# Shaping a minibinder against a RelE/ParE family toxin

The target is a type II toxin-antitoxin system RelE/ParE family toxin from Flavobacterium sp.

Target sequence: MYSIHWSKLAEITFSEEMDFIFEKWNQKEVDKFGLLVQNCLQSISENPKIGKNESENQVYSFVISKQTTIYFKISEIELRIDLILFWNNKKNPILLDKYLNY

Starting minibinder sequence: MSLAEAFDRAIDSGDYDEIRRLARRNPSGVIIFVAIYRRKKRSSPDLDKALRALLESPDPESEVYSLVLRFRSR

Here is the predicted structure of the unmutated complex.
Amino acid sequence: MYSIHWSKLAEITFSEEMDFIFEKWNQKEVDKFGLLVQNCLQSISENPKIGKNESENQVYSFVISKQTTIYFKISEIELRIDLILFWNNKKNPILLDKYLNY
Amino acid sequence: MSLAEAFDRAIDSGDYDEIRRLARRNPSGVIIFVAIYRRKKRSSPDLDKALRALLESPDPESEVYSLVLRFRSR
């Protein structure tokens, strides 16, 4: 079982996804999103290789929904998953490259 | 009982030992709960006390500790 570590960027982008969902729909959909994330993180912690390997830098992704993708790294020695960010799939992918490569 | 229900119940009763136990067992679940809870309520003295209790706990393995610092309301 892998432990989950939330980076500052992951925490910020998670909040931004909740803001987007609330503005577009309502609080009920935010609650559903929270539960969805909780379930996805449980699955990743049990088997992080269900994520798609995105690069040589051990960056993985897991699509949560049509709107959101989680990006993370795996530390096999420490059995730790480092959440990088929650990506809004409708945003400019150039910004995503900046976060993942720098 | 779900983690969200257990956490909410512990906050209402002021059971800070249970709050720390829940945070150790499922740090991400507590982080998600806190983020959602703050969106539902603009001000919650009971939640603020619970978060301060987590910050004062000497739990060397708690990633919740560092994230609570970042989620704590001013």

All structures and outcomes described here are predictions about the interface, unsupported by experiment.

## Helices 3 and 5 of the binder

The first mutant, I31E+R70S, ranks worse than the starting design. It puts a charge in place of a hydrophobic side chain on helix 3 and removes a charge from helix 5. Neither sequence can be placed reliably on the target, so contacts cannot explain the difference. The starting sequence remains the working design.

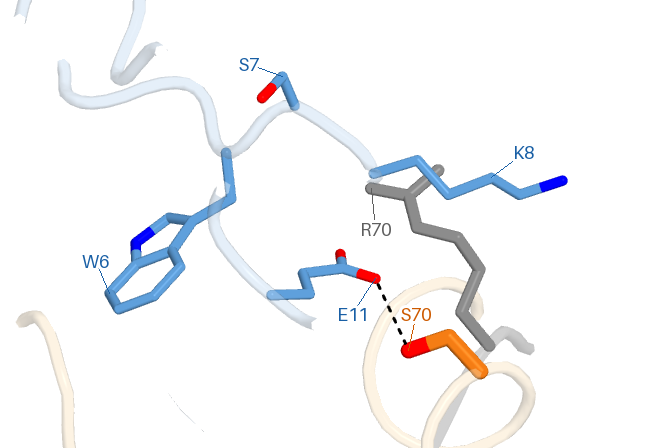
R70S is shown with target W6, S7, K8 and E11, with the old side chain in gray, the new one in orange and target residues in blue. These views use one predicted model apiece and draw its polar contacts as dashes; the discussion ignores those that don't recur across predictions.

With A35Q+K40R, both on helix 3, the modelled interface improves, and this mutant becomes the working design. A defined pose emerges in which binder Q35 lies against target F14, S15 and M18. Binder R40 forms a salt bridge with target D31 and meets target Q27 through packing and a backbone hydrogen bond. The greater reach of either new side chain may be responsible.

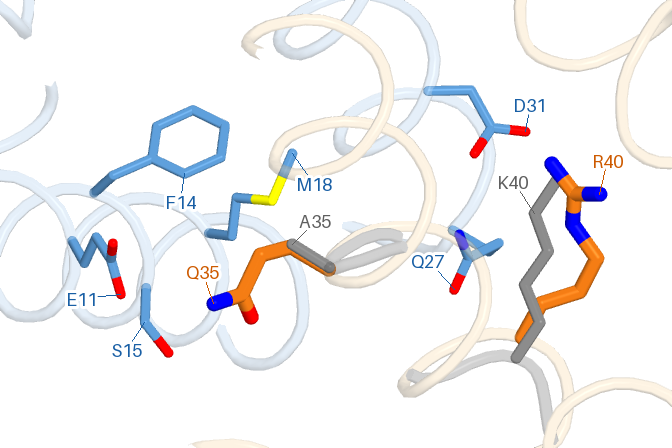
A35Q+K40R is shown with target E11, F14, S15, M18, Q27 and D31.

N26Y+E63I scores below the working design. Binder N26, in a loop, only grazes target Q38, while E63 on helix 5 rests against target H5; after the replacements, the pose is uncertain. A bulky ring and a hydrophobic branch may be poor partners for these polar neighbours.

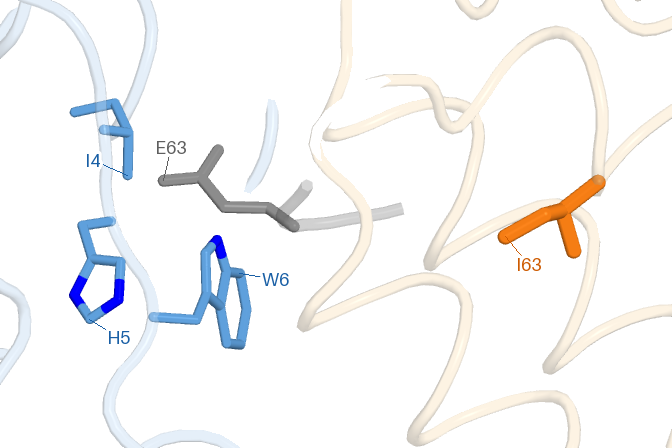
E63I is laid onto the earlier design's pose, beside target I4, H5 and W6.

For I32R+E63D, the predicted effect is strongly negative. Binder I32 on helix 3 normally nestles among target W6, F14, G34, V37 and Q38, and the mutant has no dependable placement. Forcing a charge into this largely nonpolar patch is the likely cause, although shortening binder E63 beside target H5 could contribute.

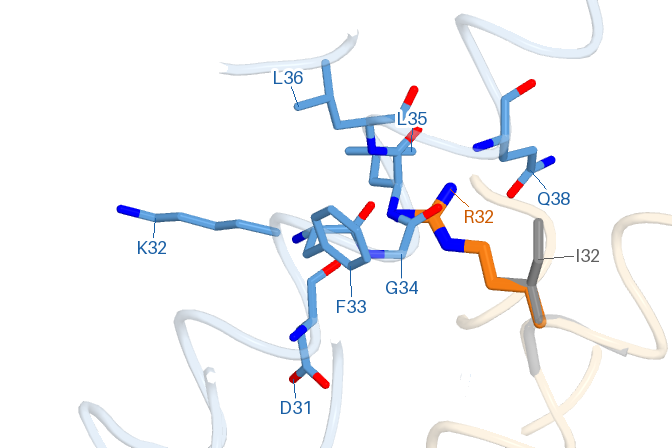
I32R is laid onto the earlier design's pose, near target residues including D31, G34, L35 and Q38.

## The binder's terminal segments

A4L+L67I is expected to enhance affinity, and both replacements are carried forward. On helix 1, L4 reaches target L35, where alanine makes no lasting contact. On helix 5, I67 gives up a marginal contact with target E11. The new hydrophobic pairing plausibly outweighs two side effects: binder L3 leaves target Q38, and binder R74 approaches the similarly charged target K8.

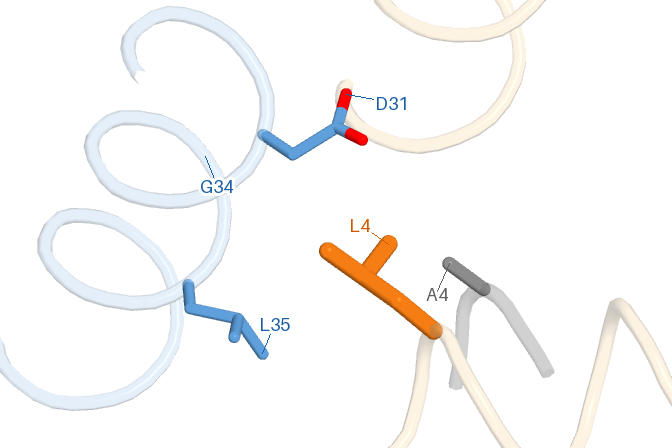
A4L is shown with target D31, G34 and L35.

S2T+R70S ranks about level with the working design and is not retained. Binder T2 sits against target L35 more fully than serine does. Binder S70 gives up the salt bridge to target E11, while binder R74 no longer lies near target K8. These changes may cancel, or the salt bridge may be worth little.

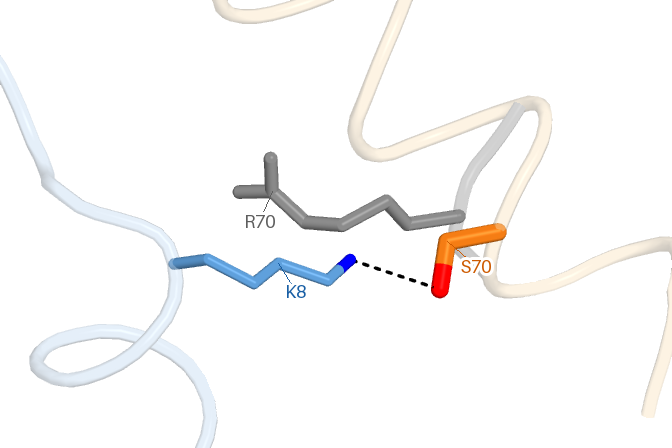
R70S is shown near target K8, with the old binder laid onto the new pose.

## Around target W6 and F14

The modelled interface deteriorates sharply with I32Y+E63N+R70Y. No reliable pose remains to support the packing of binder position 32 around target F14, or the light touch of position 63 on target I4 and H5. Tyrosine at 70 also cannot form the salt bridge to target E11. Crowding at 32 is a reasonable explanation, but the replacements cannot be separated here.

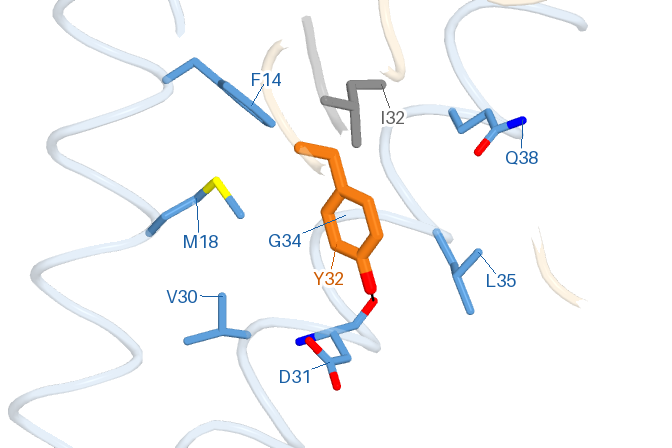
I32Y is shown among target residues including F14, M18, G34 and Q38.

S28W+I32Y scores far below the working design. Binder S28 on helix 3 both touches and hydrogen-bonds to target W6, which binder I32 also contacts. With large aromatic rings at both positions, the binder finds no clear orientation, suggesting that this face of the helix lies too close to the target to accept them.

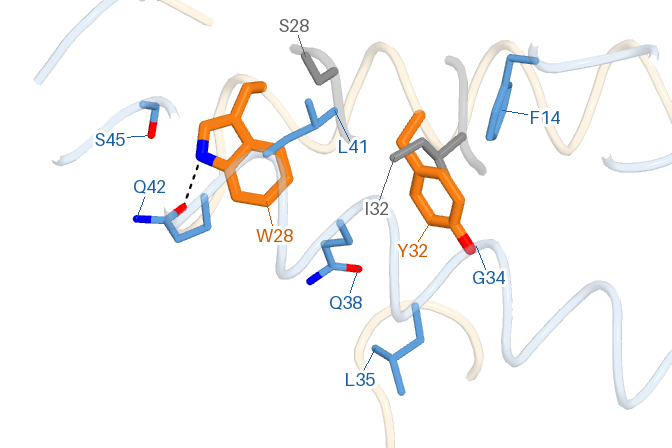
S28W+I32Y is shown with target residues including F14, G34, Q38 and L41.

Q35L+R39N, on helix 3, is expected to reduce affinity. Binder L35 keeps the contact with target F14 and adds W6 and E11. Binder N39 still touches target M18, but loses arginine's hydrogen bonds to target S15 and trades the D19 salt bridge for a hydrogen bond. Other contacts shift in both directions; the lost reach and charge of arginine probably outweigh the added packing.

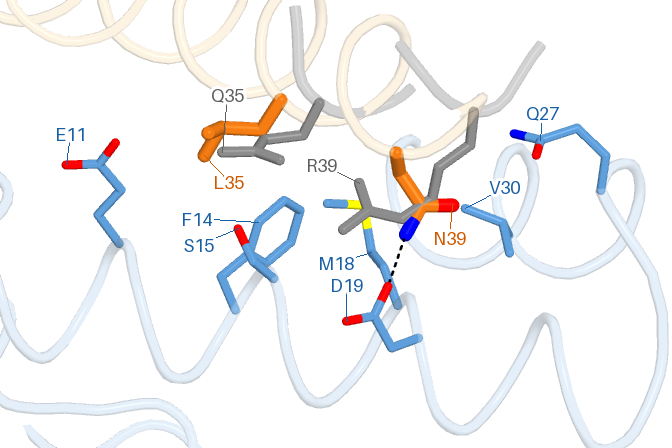
Q35L+R39N is shown with target residues including E11, F14, S15, M18 and D19.

The predicted effect of I31V+E63D is essentially neutral, leaving the working design unchanged. Binder V31 meets target W6 as isoleucine does, and D63, like glutamate, only skims the target strand at I4. Both shortenings appear tolerated, which points to I32R as the main problem in I32R+E63D.

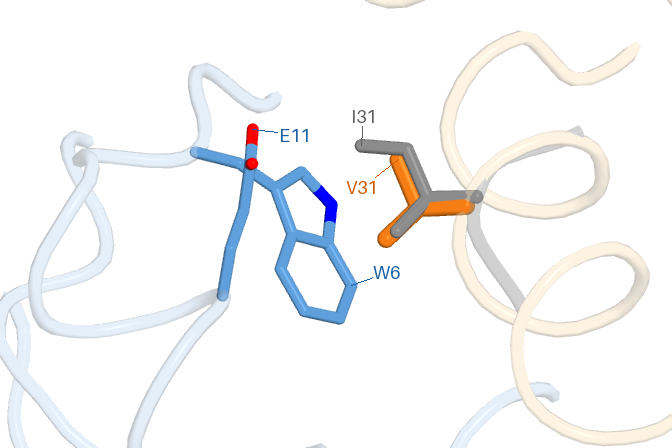
I31V is shown beside target W6 and E11.

## Along helix 3 toward target Q27 and D31

L4I+I32A+R40N ranks far worse. It reshapes the binder side chain touching target L35, removes most of the one facing target F14 and V37, and eliminates the charge paired with target D31. The pose becomes unreliable. Alanine may leave the nonpolar patch underfilled, though any of these losses could matter.

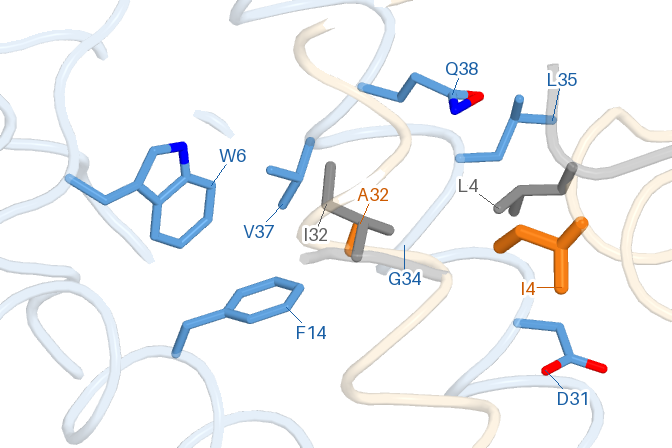
L4I+I32A is shown with target residues including W6, F14, L35 and V37.

S28F+R40N is expected to reduce affinity greatly. The binder loses both the small hydroxyl side chain beside target W6 and the arginine spanning target Q27 and D31, and no longer docks convincingly. The result fits a need for a small residue at 28, for arginine at 40, or for both.

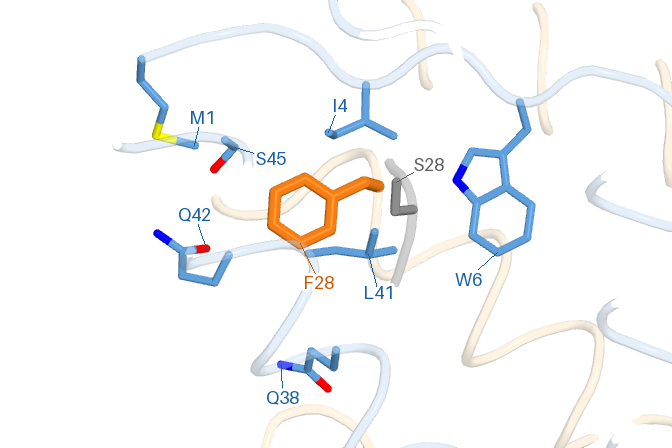
S28F is shown with target residues including I4, W6, Q38 and L41.

With Q35R+I36Q, the modelled interface deteriorates severely. In the working design, Q35 lies on target F14 and I36 on target M18, D31 and G34; the mutant's placement is unresolved. Adding a charge while making a hydrophobic neighbour polar probably suits the surface around target F14 and M18 poorly.

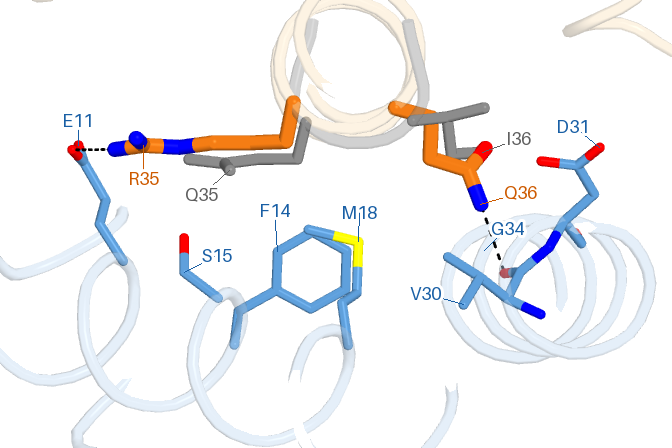
Q35R+I36Q is shown with target residues including F14, M18, D31 and G34.

R40F+E63A scores far below the working design and yields no trustworthy pose. The phenylalanine cannot reproduce the salt bridge from binder R40 to target D31, and alanine removes a polar group near target H5. Since binder E63 makes only glancing contact, position 40 is the likelier source of the loss.

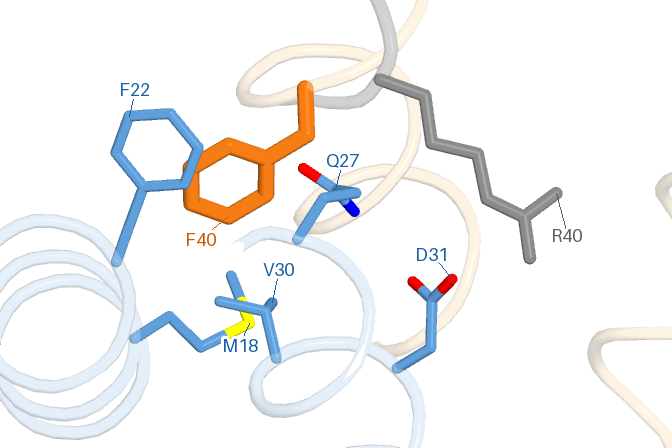
R40F is shown with target M18, F22, Q27, V30 and D31.

## The target strand and the binder's loops

P45S+E63N ranks better and becomes the working design. Where glutamate merely brushes the target strand, binder N63 lies against H5 and hydrogen-bonds to it and to the backbone of W6. An amide, able to donate and accept hydrogen bonds, suits such a strand. Binder I67 also gains contact with target W6 and binder L3 regains target Q38, although binder R70 now sits near the like charge of target K8. Position 45 on helix 4 stays off the target, so N63 is the more evident explanation, without being tested alone.

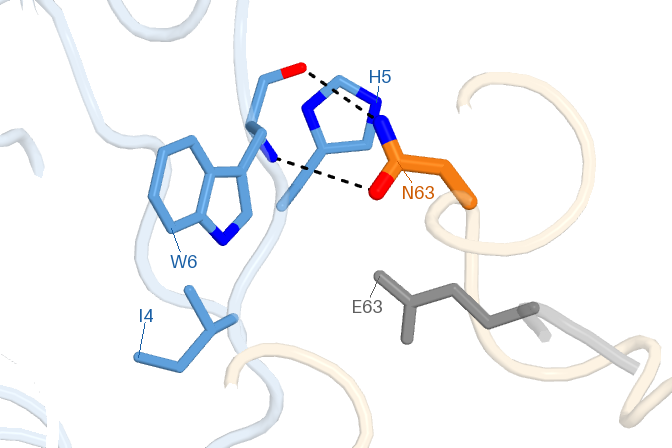
E63N is shown beside target I4, H5 and W6.

For the loop replacements S2N+S43D, the predicted effect is positive, and both are kept. Binder N2 touches target L35 as serine does, and position 43 has no persistent partner before or after. Binder R40 recovers a backbone hydrogen bond to target Q27 that lapses in the preceding mutant, but contacts at the replaced positions do not explain the gain.

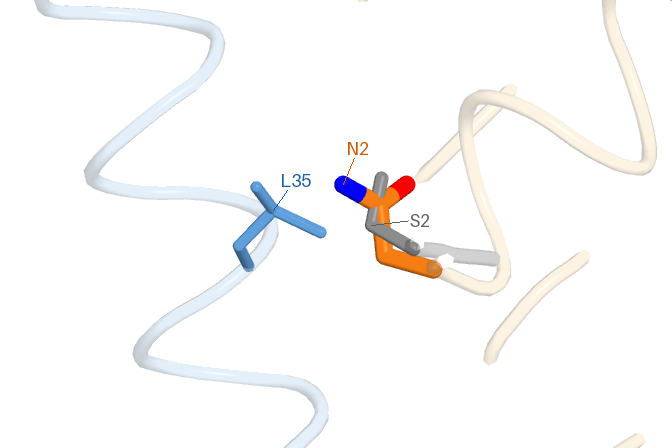
S2N is shown beside target L35.

N26D+F33Y+R70S scores above the working design and takes its place. Binder D26 hydrogen-bonds to target Q38, which asparagine only grazes, while position 33 on helix 3 remains out of steady contact. Binder S70 sheds both the salt bridge to target E11 and the repulsion from target K8. As R70S also appears in a neutral mutant, the new hydrogen bond is a plausible, though unproven, source of the improvement.

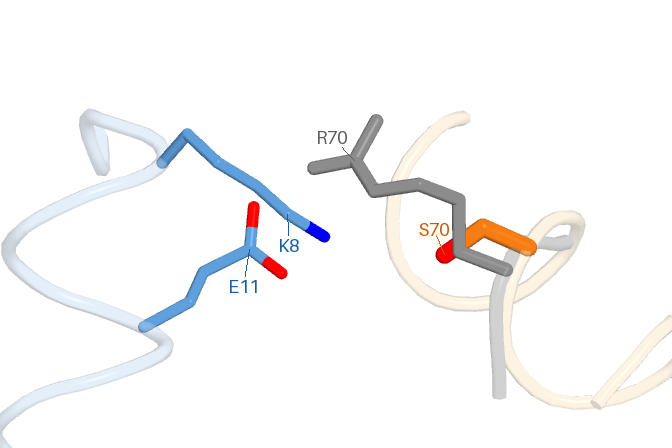
R70S is shown with target K8 and E11.

## The two ends of helix 3

L3P+R39H ranks worse. On helix 1, binder P3 touches target L35 in place of leucine's contact with Q38. Binder H39 keeps the packing on target M18 and F22 and adds V30, but loses the hydrogen bonds to S15 and meets D19 through a hydrogen bond instead of a salt bridge. This echoes R39N and suggests that packing cannot substitute for arginine's polar network, though proline may share the blame.

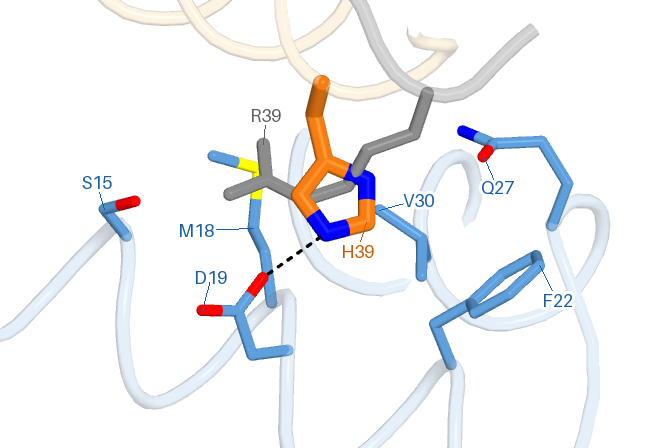
R39H is shown with target S15, M18, D19, F22, Q27 and V30.

R25A+I31P has a strongly negative predicted effect. Binder position 25 on helix 2 has no stable target contact in either form, and P31 still touches target W6. Binder S28 rearranges against the target strand, and binder L3 leaves target Q38. These shifts hardly explain so large a loss; proline, lacking a backbone hydrogen-bond donor, may distort helix 3.

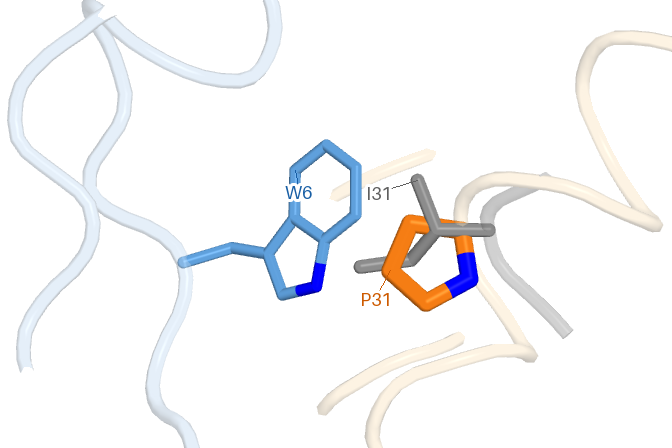
I31P is shown beside target W6.

## What the target wants from a binder

The best design overall is the one reached with N26D+F33Y+R70S. It carries S2N+A4L+N26D+F33Y+A35Q+K40R+S43D+P45S+E63N+R70S, ranks far better than the start and has a confidently predicted interface.

Final sequence: MNLLEAFDRAIDSGDYDEIRRLARRDPSGVIIYVQIYRRRKRDSSDLDKALRALLESPDPESNVYSIVLSFRSR

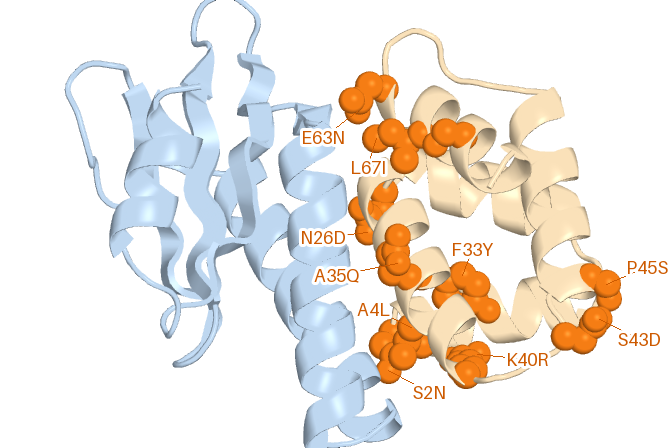
The whole final complex shows the target in pale blue and the binder in pale orange, with side chains that differ from the start as orange spheres.

Because every mutant combines replacements, preferences at single positions remain inferences. The predictions favor an interface carried by binder helix 3, with a small serine at 28 and isoleucine or valine at 31 against target W6. Isoleucine at 32 fits among target F14, G34, V37 and Q38, while binder Q35 and I36 cover the surface around target M18. Further along, arginine is favored at 39, for target S15 and D19, and at 40, for target Q27; its salt bridge from 40 to target D31 appears only in some models.

Around this core, the predictions favor leucine at binder position 4 against target L35, aspartate at 26 for target Q38, and asparagine at 63 along target H5 and W6. The salt bridge from binder position 70 to target E11 appears dispensable. They disfavor designs with aromatic bulk at 28, a charged, aromatic or very small residue at 32, arginine at 35 together with a polar residue at 36, proline at 31, or the loss of either arginine at 39 and 40.